Student: The target is a DUF1311 domain-containing protein from Flavobacterium. What is its site like?

Tutor: It is a helical surface where hydrophobic side chains lie among charged and polar ones.

Student: The target's sequence is: MKYILLLAFSLFSFISYSQDNTTSNYSIDVELKECIKLSEGIDAEIVKCELNAAEAWDGELNKYYKQLMGVLNPEQQKALKESQRQWIIYKDMEGSFLSQFYGKQKGSMWRVVSANRVKEIIKTRALELKEYYEIQQSF

The starting minibinder, 65 residues long, is: VLSEDEAFQLAIRLMISMTGYRAIIEDDDDDDDDDDDDDDAAEAEREYEEYRALYLEAMDIFFNP

In silico complex, binder last:
Amino acid sequence: MKYILLLAFSLFSFISYSQDNTTSNYSIDVELKECIKLSEGIDAEIVKCELNAAEAWDGELNKYYKQLMGVLNPEQQKALKESQRQWIIYKDMEGSFLSQFYGKQKGSMWRVVSANRVKEIIKTRALELKEYYEIQQSF
Amino acid sequence: VLSEDEAFQLAIRLMISMTGYRAIIEDDDDDDDDDDDDDDAAEAEREYEEYRALYLEAMDIFFNP
Repeated sequence: MKYILLLAFSLFSFISYSQDNTTSNYSIDVELKECIKLSEGIDAEIVKCELNAAEAWDGELNKYYKQLMGVLNPEQQKALKESQRQWIIYKDMEGSFLSQFYGKQKGSMWRVVSANRVKEIIKTRALELKEYYEIQQSF
Repeated sequence: VLSEDEAFQLAIRLMISMTGYRAIIEDDDDDDDDDDDDDDAAEAEREYEEYRALYLEAMDIFFNP
């Protein structure tokens, strides 16, 4: 299965490159870790930490989207805008799935998992847009 | 009166709903419909602030059941 391994390796390399970019968003991640530390294991406090981080990542997402749009040509701008509209639909539908998947589970830890997932969805997109902007500057 | 769990579920849905829209709405200026483009951006900002206010209320209920 030589071609399957090559495809998996390509996808893995892309994921690793995205991981390297996470260090460029140092302040939000540092503040989140400190917030969670101060929560002392109280799940409601951790949920608040995660959702505050989600909102901060939304600010970064909007910033990187504007930066990227500012360096794209008109055809690229149109394609990115449509991609972002589809990401918004995906994000909203993932929210519906999270409600169904975790909805009636007992225990407060699933609330933490849900809030963390919401923050990760937004953070991941913000970092993808940032990476595209940085790649564009390398052309 | 919202239960703690209902307030949590609402807060999650509000966070998801209010994120991502502001950037693309602010960039949507490619048409010459004078009445709608400026109103759409201002309406989007008001809608974001309304969602955020509701989100903060839901979080307050969740945090202080």

How are substitutions in the binder judged?

Tutor: Each design is compared with the current lead. All structures and effects on binding are computed from a model's assessment of the interface, not measured.

Student: First comes Thr19Ala/Ile24Leu. Thr19, in the loop after helix 1, meets target Asp58, Lys91 and Ile122. Ile24, in helix 2, rests against target Gln84, Arg85 and Ile88.

Tutor: The pair is predicted to be helpful and becomes the current lead. Ala19 keeps Lys91 and Ile122, Leu24 keeps Gln84 and Arg85, and nearby backbone hydrogen bonds form to target Lys91 and Asn62. The loop may settle more closely, though neither substitution can be credited alone.

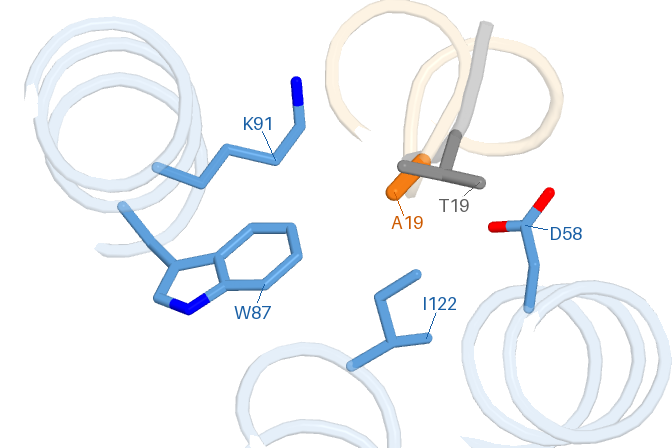
Thr19Ala, with the old side chain gray, the new one orange, and target Asp58, Trp87, Lys91 and Ile122 blue. In every panel, a dashed line is a polar contact in that particular model; the text counts only contacts that most of the models share.

Student: What about Asp5Tyr/Gly20Gln/Phe62Met? Asp5 in helix 1 forms a salt bridge with target Arg111, and the loop's Gly20 hydrogen-bonds through its backbone to target Asp58. Phe62 in helix 3 contacts target Ala44, Val47 and Arg111.

Tutor: This design is far less likely to bind, by the model, which cannot place it reliably. Glutamine may not fit where glycine sits, but there are no dependable contacts to confirm that.

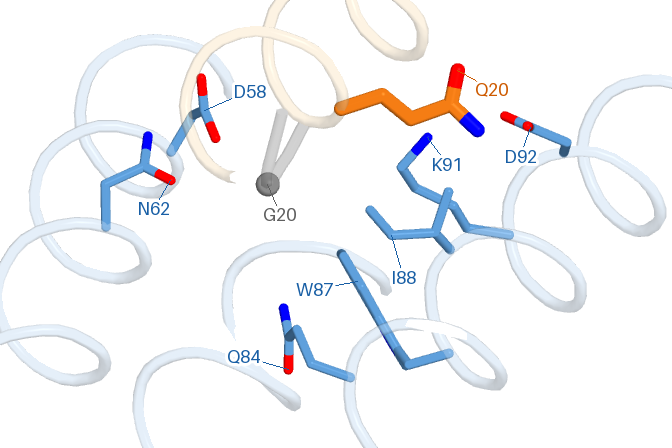
Gly20Gln overlaid on the earlier design's pose, near target Asp58, Asn62, Trp87 and Lys91.

Student: And Ile16Thr? In helix 1, Ile16 lies against target Lys91, Gly95, Val118 and Ile121.

Tutor: Predicted affinity is lower. Thr16 retains only Lys91, including the backbone hydrogen bond. A smaller, more polar side chain probably leaves this hydrophobic patch poorly covered.

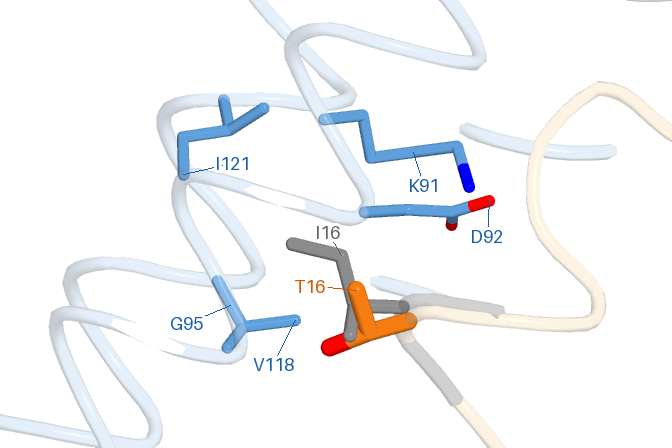
Ile16Thr with target Lys91, Gly95, Val118 and Ile121.

Student: Phe8Leu/Ile16Leu/Tyr21Arg changes the same isoleucine. Phe8 in helix 1 touches target Val47 and Arg111, while Tyr21 in helix 2 only grazes target Asn62 and Ile88.

Tutor: It is superior by the score, so all three enter the current lead. Leu8 keeps the same partners, and Leu16 trades target Gly95 for Ile122. Arg21 lies along Ile88 and forms a salt bridge with target Asp92, despite the positive Lys91 nearby. That bridge or leucine's fit could explain the gain.

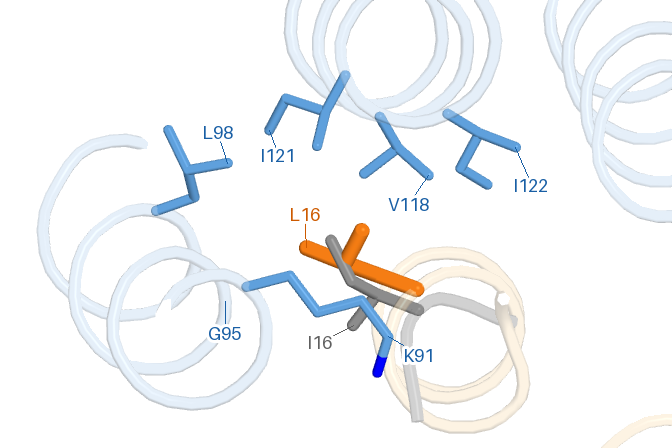
Ile16Leu among target Lys91, Val118, Ile121 and Ile122.

Student: How does Met15Arg/Asp28Glu fare? Met15 in helix 1 spans target Leu51, Ala54, Glu55, Val118 and Ile122. Asp28 in helix 2 pairs with target Lys81 and Arg85.

Tutor: It is predicted to be harmless, but the current lead stays. Arg15 bridges to target Glu55 and Asp58 but leaves Ile122, and binder Arg52 loses its own bridge to Glu55. Glu28 stays paired with Arg85. Gains and losses may cancel.

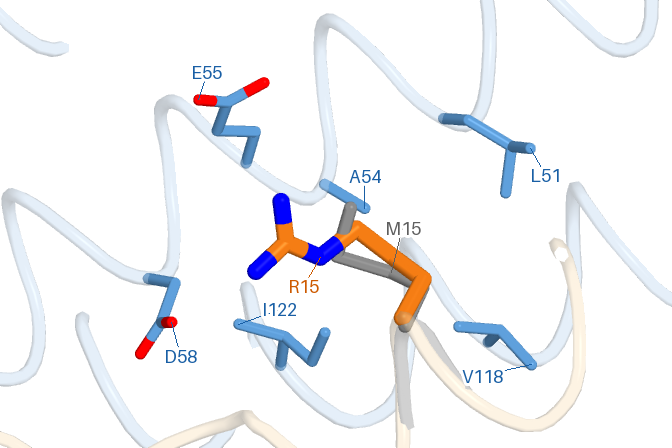
Met15Arg beside target Leu51, Glu55, Asp58 and Val118.

Student: Consider Asp5Glu/Arg21Gln/Ala23Ile. Asp5 and Arg21 pair with target Arg111 and Asp92, respectively, and Ala23 in helix 2 sits against target Asn62, Tyr65 and Lys66.

Tutor: Predicted affinity is much lower. Glu5 preserves its salt bridge, but Gln21 cannot form one. Ile23 reaches target Leu61 while losing Lys66 and the backbone hydrogen bond to Asn62. The missing charge or the added bulk could be responsible.

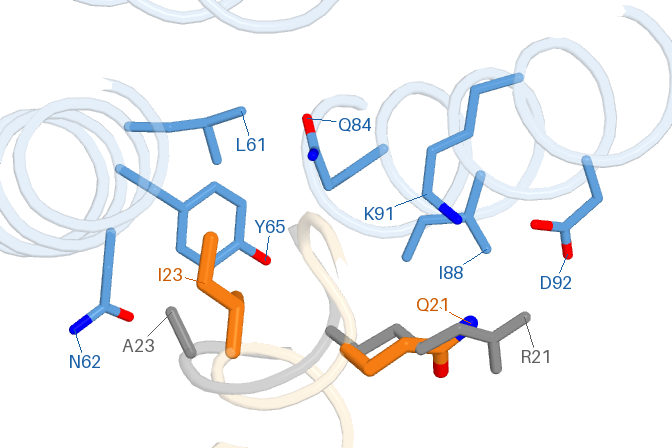
Ala23Ile and Arg21Gln with target Leu61, Asn62, Tyr65, Ile88 and Asp92.

Student: What does Ser17Gln do? Ser17, late in helix 1, makes a backbone hydrogen bond to target Lys91.

Tutor: The model finds it about as likely to bind, and it is not kept. Gln17 makes the same bond, which presumably depends little on the side chain.

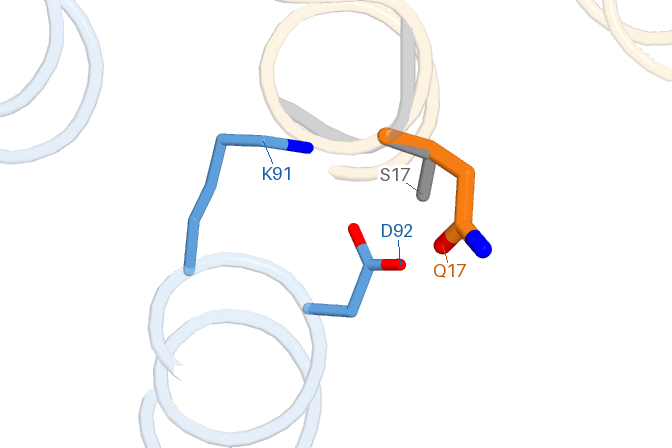
Ser17Gln near target Lys91 and Asp92.

Student: Next is Arg13Asp/Tyr55His. Arg13 in helix 1 touches target Gly95 and hydrogen-bonds to Ser96. Tyr55 in helix 3 just brushes target Leu51.

Tutor: Together they are predicted to be harmful. Asp13 scarcely reaches target Ser99, His55 has no lasting contact, and binder Met15 and Leu16 both lose target Ile122. Aspartate may be too short to replace arginine, though histidine could contribute.

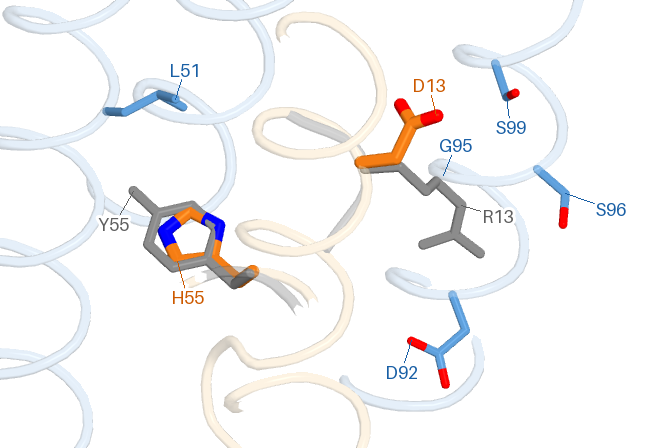
Arg13Asp and Tyr55His with target Leu51, Gly95, Ser96 and Ser99.

Student: And Phe63Val, near the end of helix 3, where the ring leans on target Lys48?

Tutor: Predicted affinity is about the same, and the current lead stands. Val63 loses touch with the target while binder Phe62 picks up Lys48, perhaps compensating.

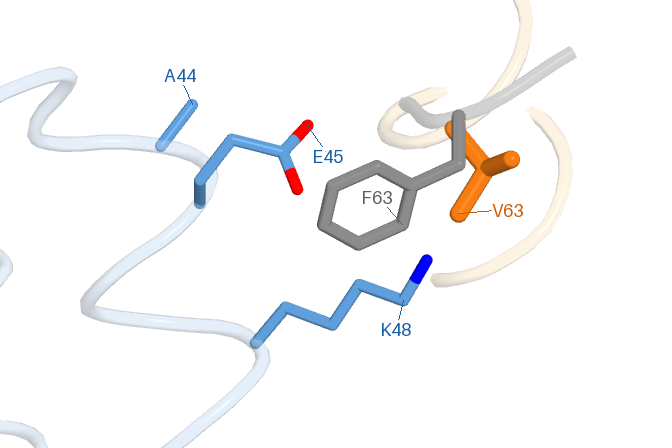
Phe63Val near target Ala44, Glu45 and Lys48.

Student: What of Arg13Val/Met15Lys/Ala19Ile? Arg13 meets target Gly95 and Ser96, Met15 covers the patch including target Leu51, Val118 and Ile122, and Ala19 adjoins target Lys91 and Ile122.

Tutor: That design is inferior by the score. Val13 loses arginine's contacts, and Lys15 bridges to target Glu55 but gives up Val118 and Ile122. Ile19 adds target Asp58, while binder Ala23 loses packing against target Asn62 and Lys66. Lost packing plausibly outweighs the additions.

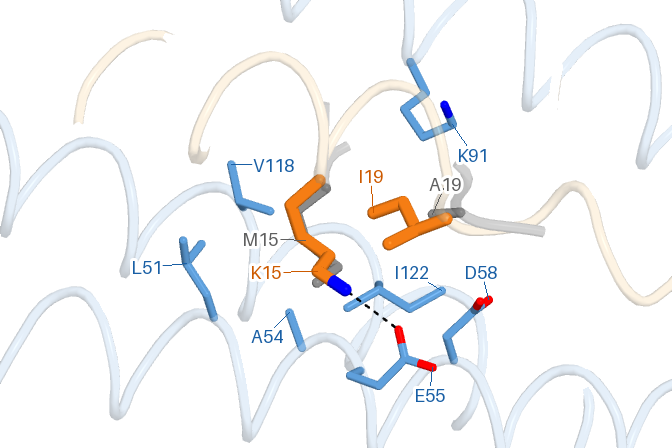
Ala19Ile and Met15Lys among target Leu51, Glu55, Asp58, Lys91 and Ile122.

Student: Take Asp5Asn/Arg13Met/Tyr55Phe. Asp5 pairs with target Arg111, Arg13 bonds to target Ser96, and Tyr55 skims target Leu51.

Tutor: By the model, it is less likely to bind. Asn5 hydrogen-bonds to the backbone of target Lys106, Met13 lies over target Gly95, Leu98 and Ser99, and Phe55 settles against Leu51. These may not repay the lost Arg111 salt bridge and Ser96 hydrogen bond.

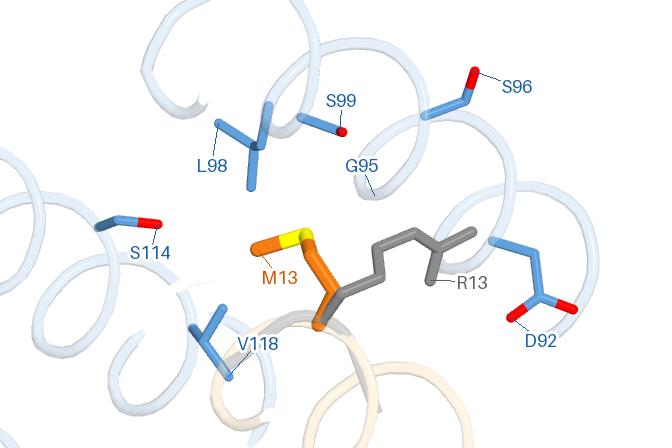
Arg13Met with target Gly95, Ser96, Leu98 and Ser99.

Student: Leu8Phe restores the starting residue where leucine touches target Val47 and Arg111. Does it matter?

Tutor: The two are about level by the score, so Leu8 stays. Phe8 adds target Ser114, while binder Gln9 and Ile12 shed contacts. This suggests that the earlier gain came mainly from Ile16Leu, Tyr21Arg or both.

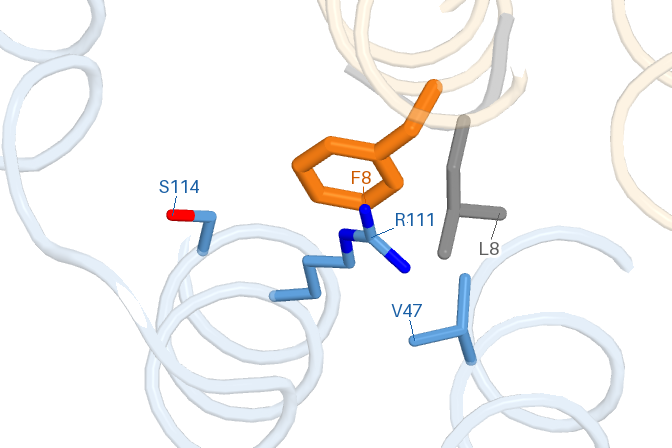
Leu8Phe beside target Val47, Arg111 and Ser114.

Student: How about Gln9Ile/Arg22Tyr? Gln9 in helix 1 contacts target Gly103 and Arg111, and Arg22 in helix 2 lightly touches target Asn62.

Tutor: The pair is predicted to be very harmful. Ile9 exchanges its partners for target Trp110, Tyr22 remains peripheral, and binder Leu16 loses target Ile122. Glutamine may suit this spot better, but the contacts hardly explain so large a drop.

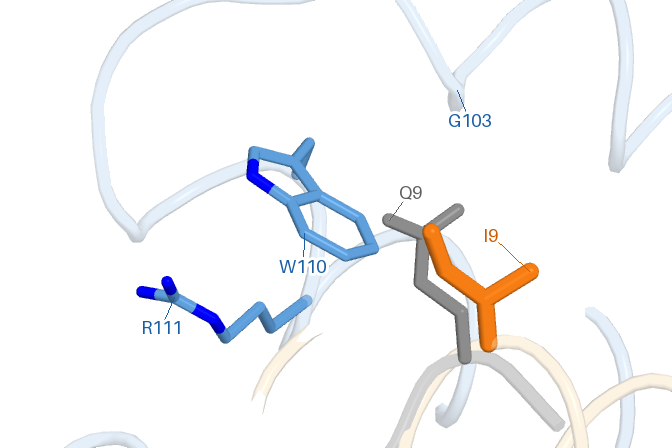
Gln9Ile with target Gly103, Trp110 and Arg111.

Student: And Met15Gln/Ser17Thr? Met15 stretches from target Leu51 to Ile122, and Ser17 has its backbone bond to target Lys91.

Tutor: Predicted affinity hardly moves, and neither is adopted. Gln15 loses Ile122 but keeps methionine's other partners and hydrogen-bonds to the Leu51 backbone. Thr17 preserves the Lys91 bond. A long, unbranched side chain seems able to do much of methionine's job even when polar.

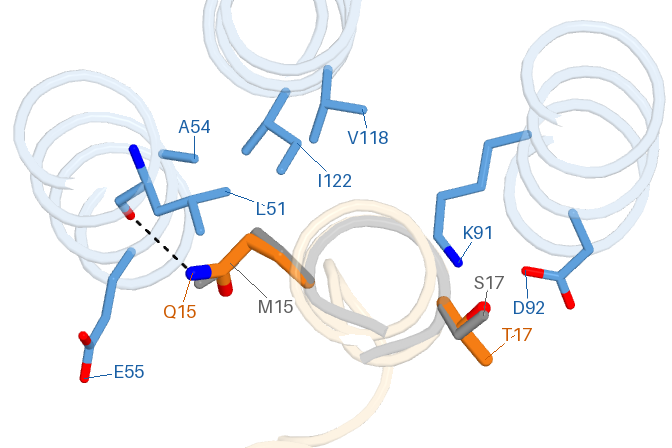
Met15Gln and Ser17Thr with target Leu51, Glu55, Lys91 and Val118.

Student: Then comes Asp5Trp/Arg21Tyr. Asp5 pairs with target Arg111, and Arg21 meets target Ile88 and Asp92.

Tutor: The score rates it inferior. Trp5 touches target Ser108 and Tyr21 keeps Ile88, but both salt bridges disappear. Aromatic contact seems a poor replacement for charge pairing at one or both positions.

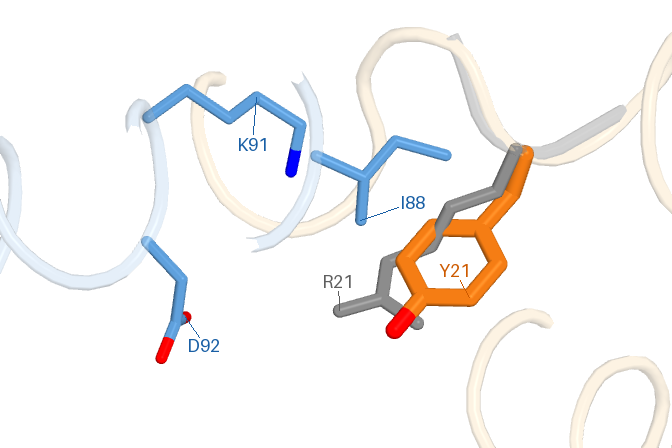
Arg21Tyr beside target Ile88, Lys91 and Asp92.

Student: What happens with Phe62Leu? In the current lead, Phe62 rests only on target Ala44.

Tutor: This design is more likely to bind, by the model, and becomes the current lead. Leu62 makes no persistent target contact, binder Leu8 gains Ala44, and binder Arg13 loses its bond to target Ser96. Removing the ring might let the helices settle differently, but the contacts give no clear explanation.

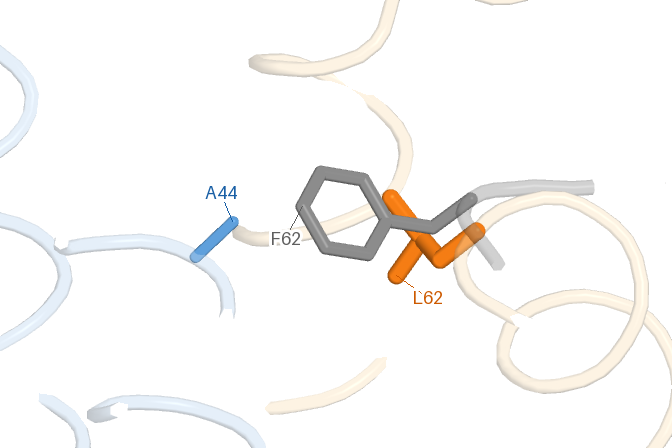
Phe62Leu near target Ala44.

Student: What about Ile12Met/Leu16Thr/Glu45Leu? Ile12 in helix 1 nestles among target Val47, Leu51, Arg111, Ser114, Ala115 and Val118. Leu16 meets target Lys91, Val118, Ile121 and Ile122. Binder Glu45, in helix 3, has no regular target partner.

Tutor: Predicted affinity falls. Met12 loses Val47 and Val118, Thr16 holds only Lys91, and Leu45 stays off the interface. Threonine behaves as before, so lost hydrophobic contact is a likely cause, though methionine's share is unknown.

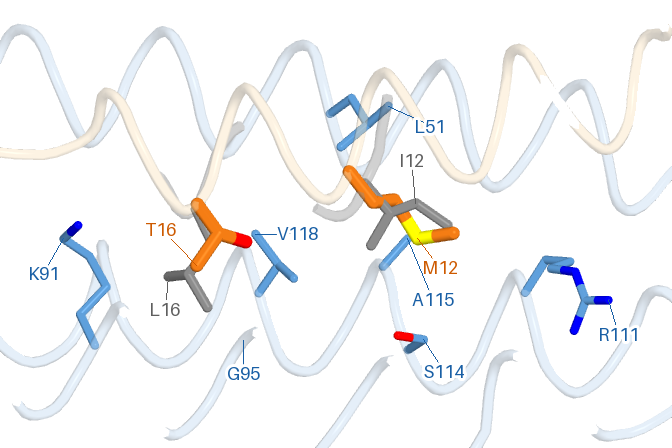
Ile12Met and Leu16Thr among target Leu51, Lys91, Ala115 and Val118.

Student: Arg22Ala/Asp27Ser alters helix 2. Arg22 grazes target Asn62, while Asp27 hydrogen-bonds to target Tyr65 and pairs with Lys81.

Tutor: The change is predicted to be harmless, without displacing the current lead. Ala22 stays marginal, and Ser27 keeps the Tyr65 bond and makes a backbone hydrogen bond to Lys81, which may offset the missing salt bridge.

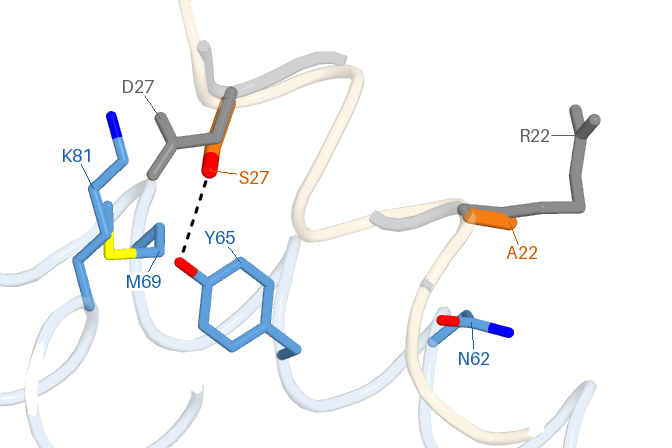
Asp27Ser and Arg22Ala with target Asn62, Tyr65, Met69 and Lys81.

Student: And Ala11Leu/Gly20Val? Ala11 in helix 1 is just within reach of target Leu51, and Gly20 has its backbone bond to target Asp58.

Tutor: It is far inferior by the score, with no trustworthy placement on the target. Both designs that replace Gly20 end this way, suggesting that the loop needs glycine's small size or backbone freedom, although neither changes it alone.

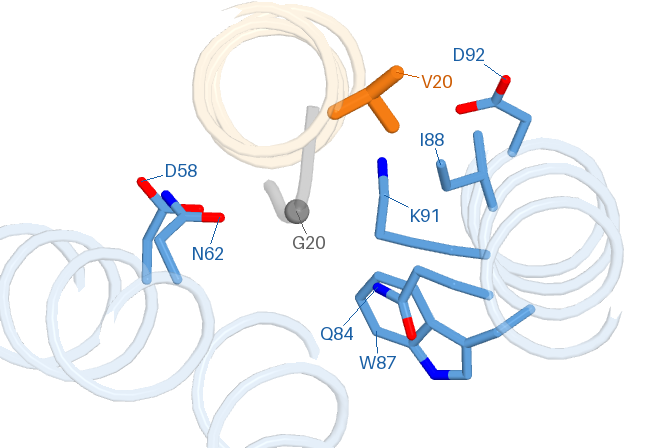
Gly20Val overlaid on the earlier design's pose, near target Asp58, Asn62, Trp87 and Lys91.

Student: Which design is best overall?

Tutor: The one carrying Phe8Leu/Ile16Leu/Thr19Ala/Tyr21Arg/Ile24Leu/Phe62Leu. It is far superior to the start by the score, and its interface is predicted with confidence.

Its sequence is: VLSEDEALQLAIRLMLSMAGRRALIEDDDDDDDDDDDDDDAAEAEREYEEYRALYLEAMDILFNP

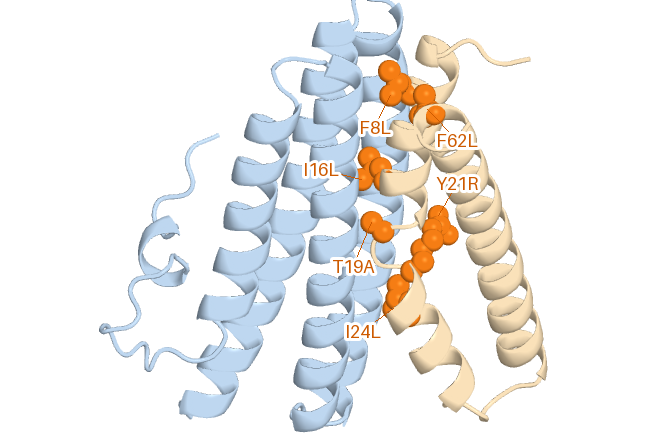
The final complex, with the target pale blue, the binder pale orange and side chains that differ from the start as orange spheres.

Student: So what does this target want from a binder?

Tutor: The predictions favor a hydrophobic face on helix 1, with Ile12 and Leu16 covering target Val47, Leu51, Val118, Ile121 and Ile122. Beside them, binder position 15 suits a long side chain such as methionine, glutamine or arginine. They also favor small residues around the loop, namely Ala19, Gly20 and Ala23, whose backbones bond to the target, followed by Leu24 against target Gln84 and Arg85.

Around that core, the favored designs pair Asp5 with target Arg111 and Arg21 with target Asp92, and retain binder Gln9 and Arg13. Leucine is preferred to phenylalanine at binder position 62, while positions 8, 17, 27, 28 and 63 tolerate the alternatives tried.

The clearest thing to avoid is threonine at position 16. Designs with several substitutions also argue, less directly, against replacing Gly20, enlarging Ala23 or removing the charges at positions 5, 13 and 21.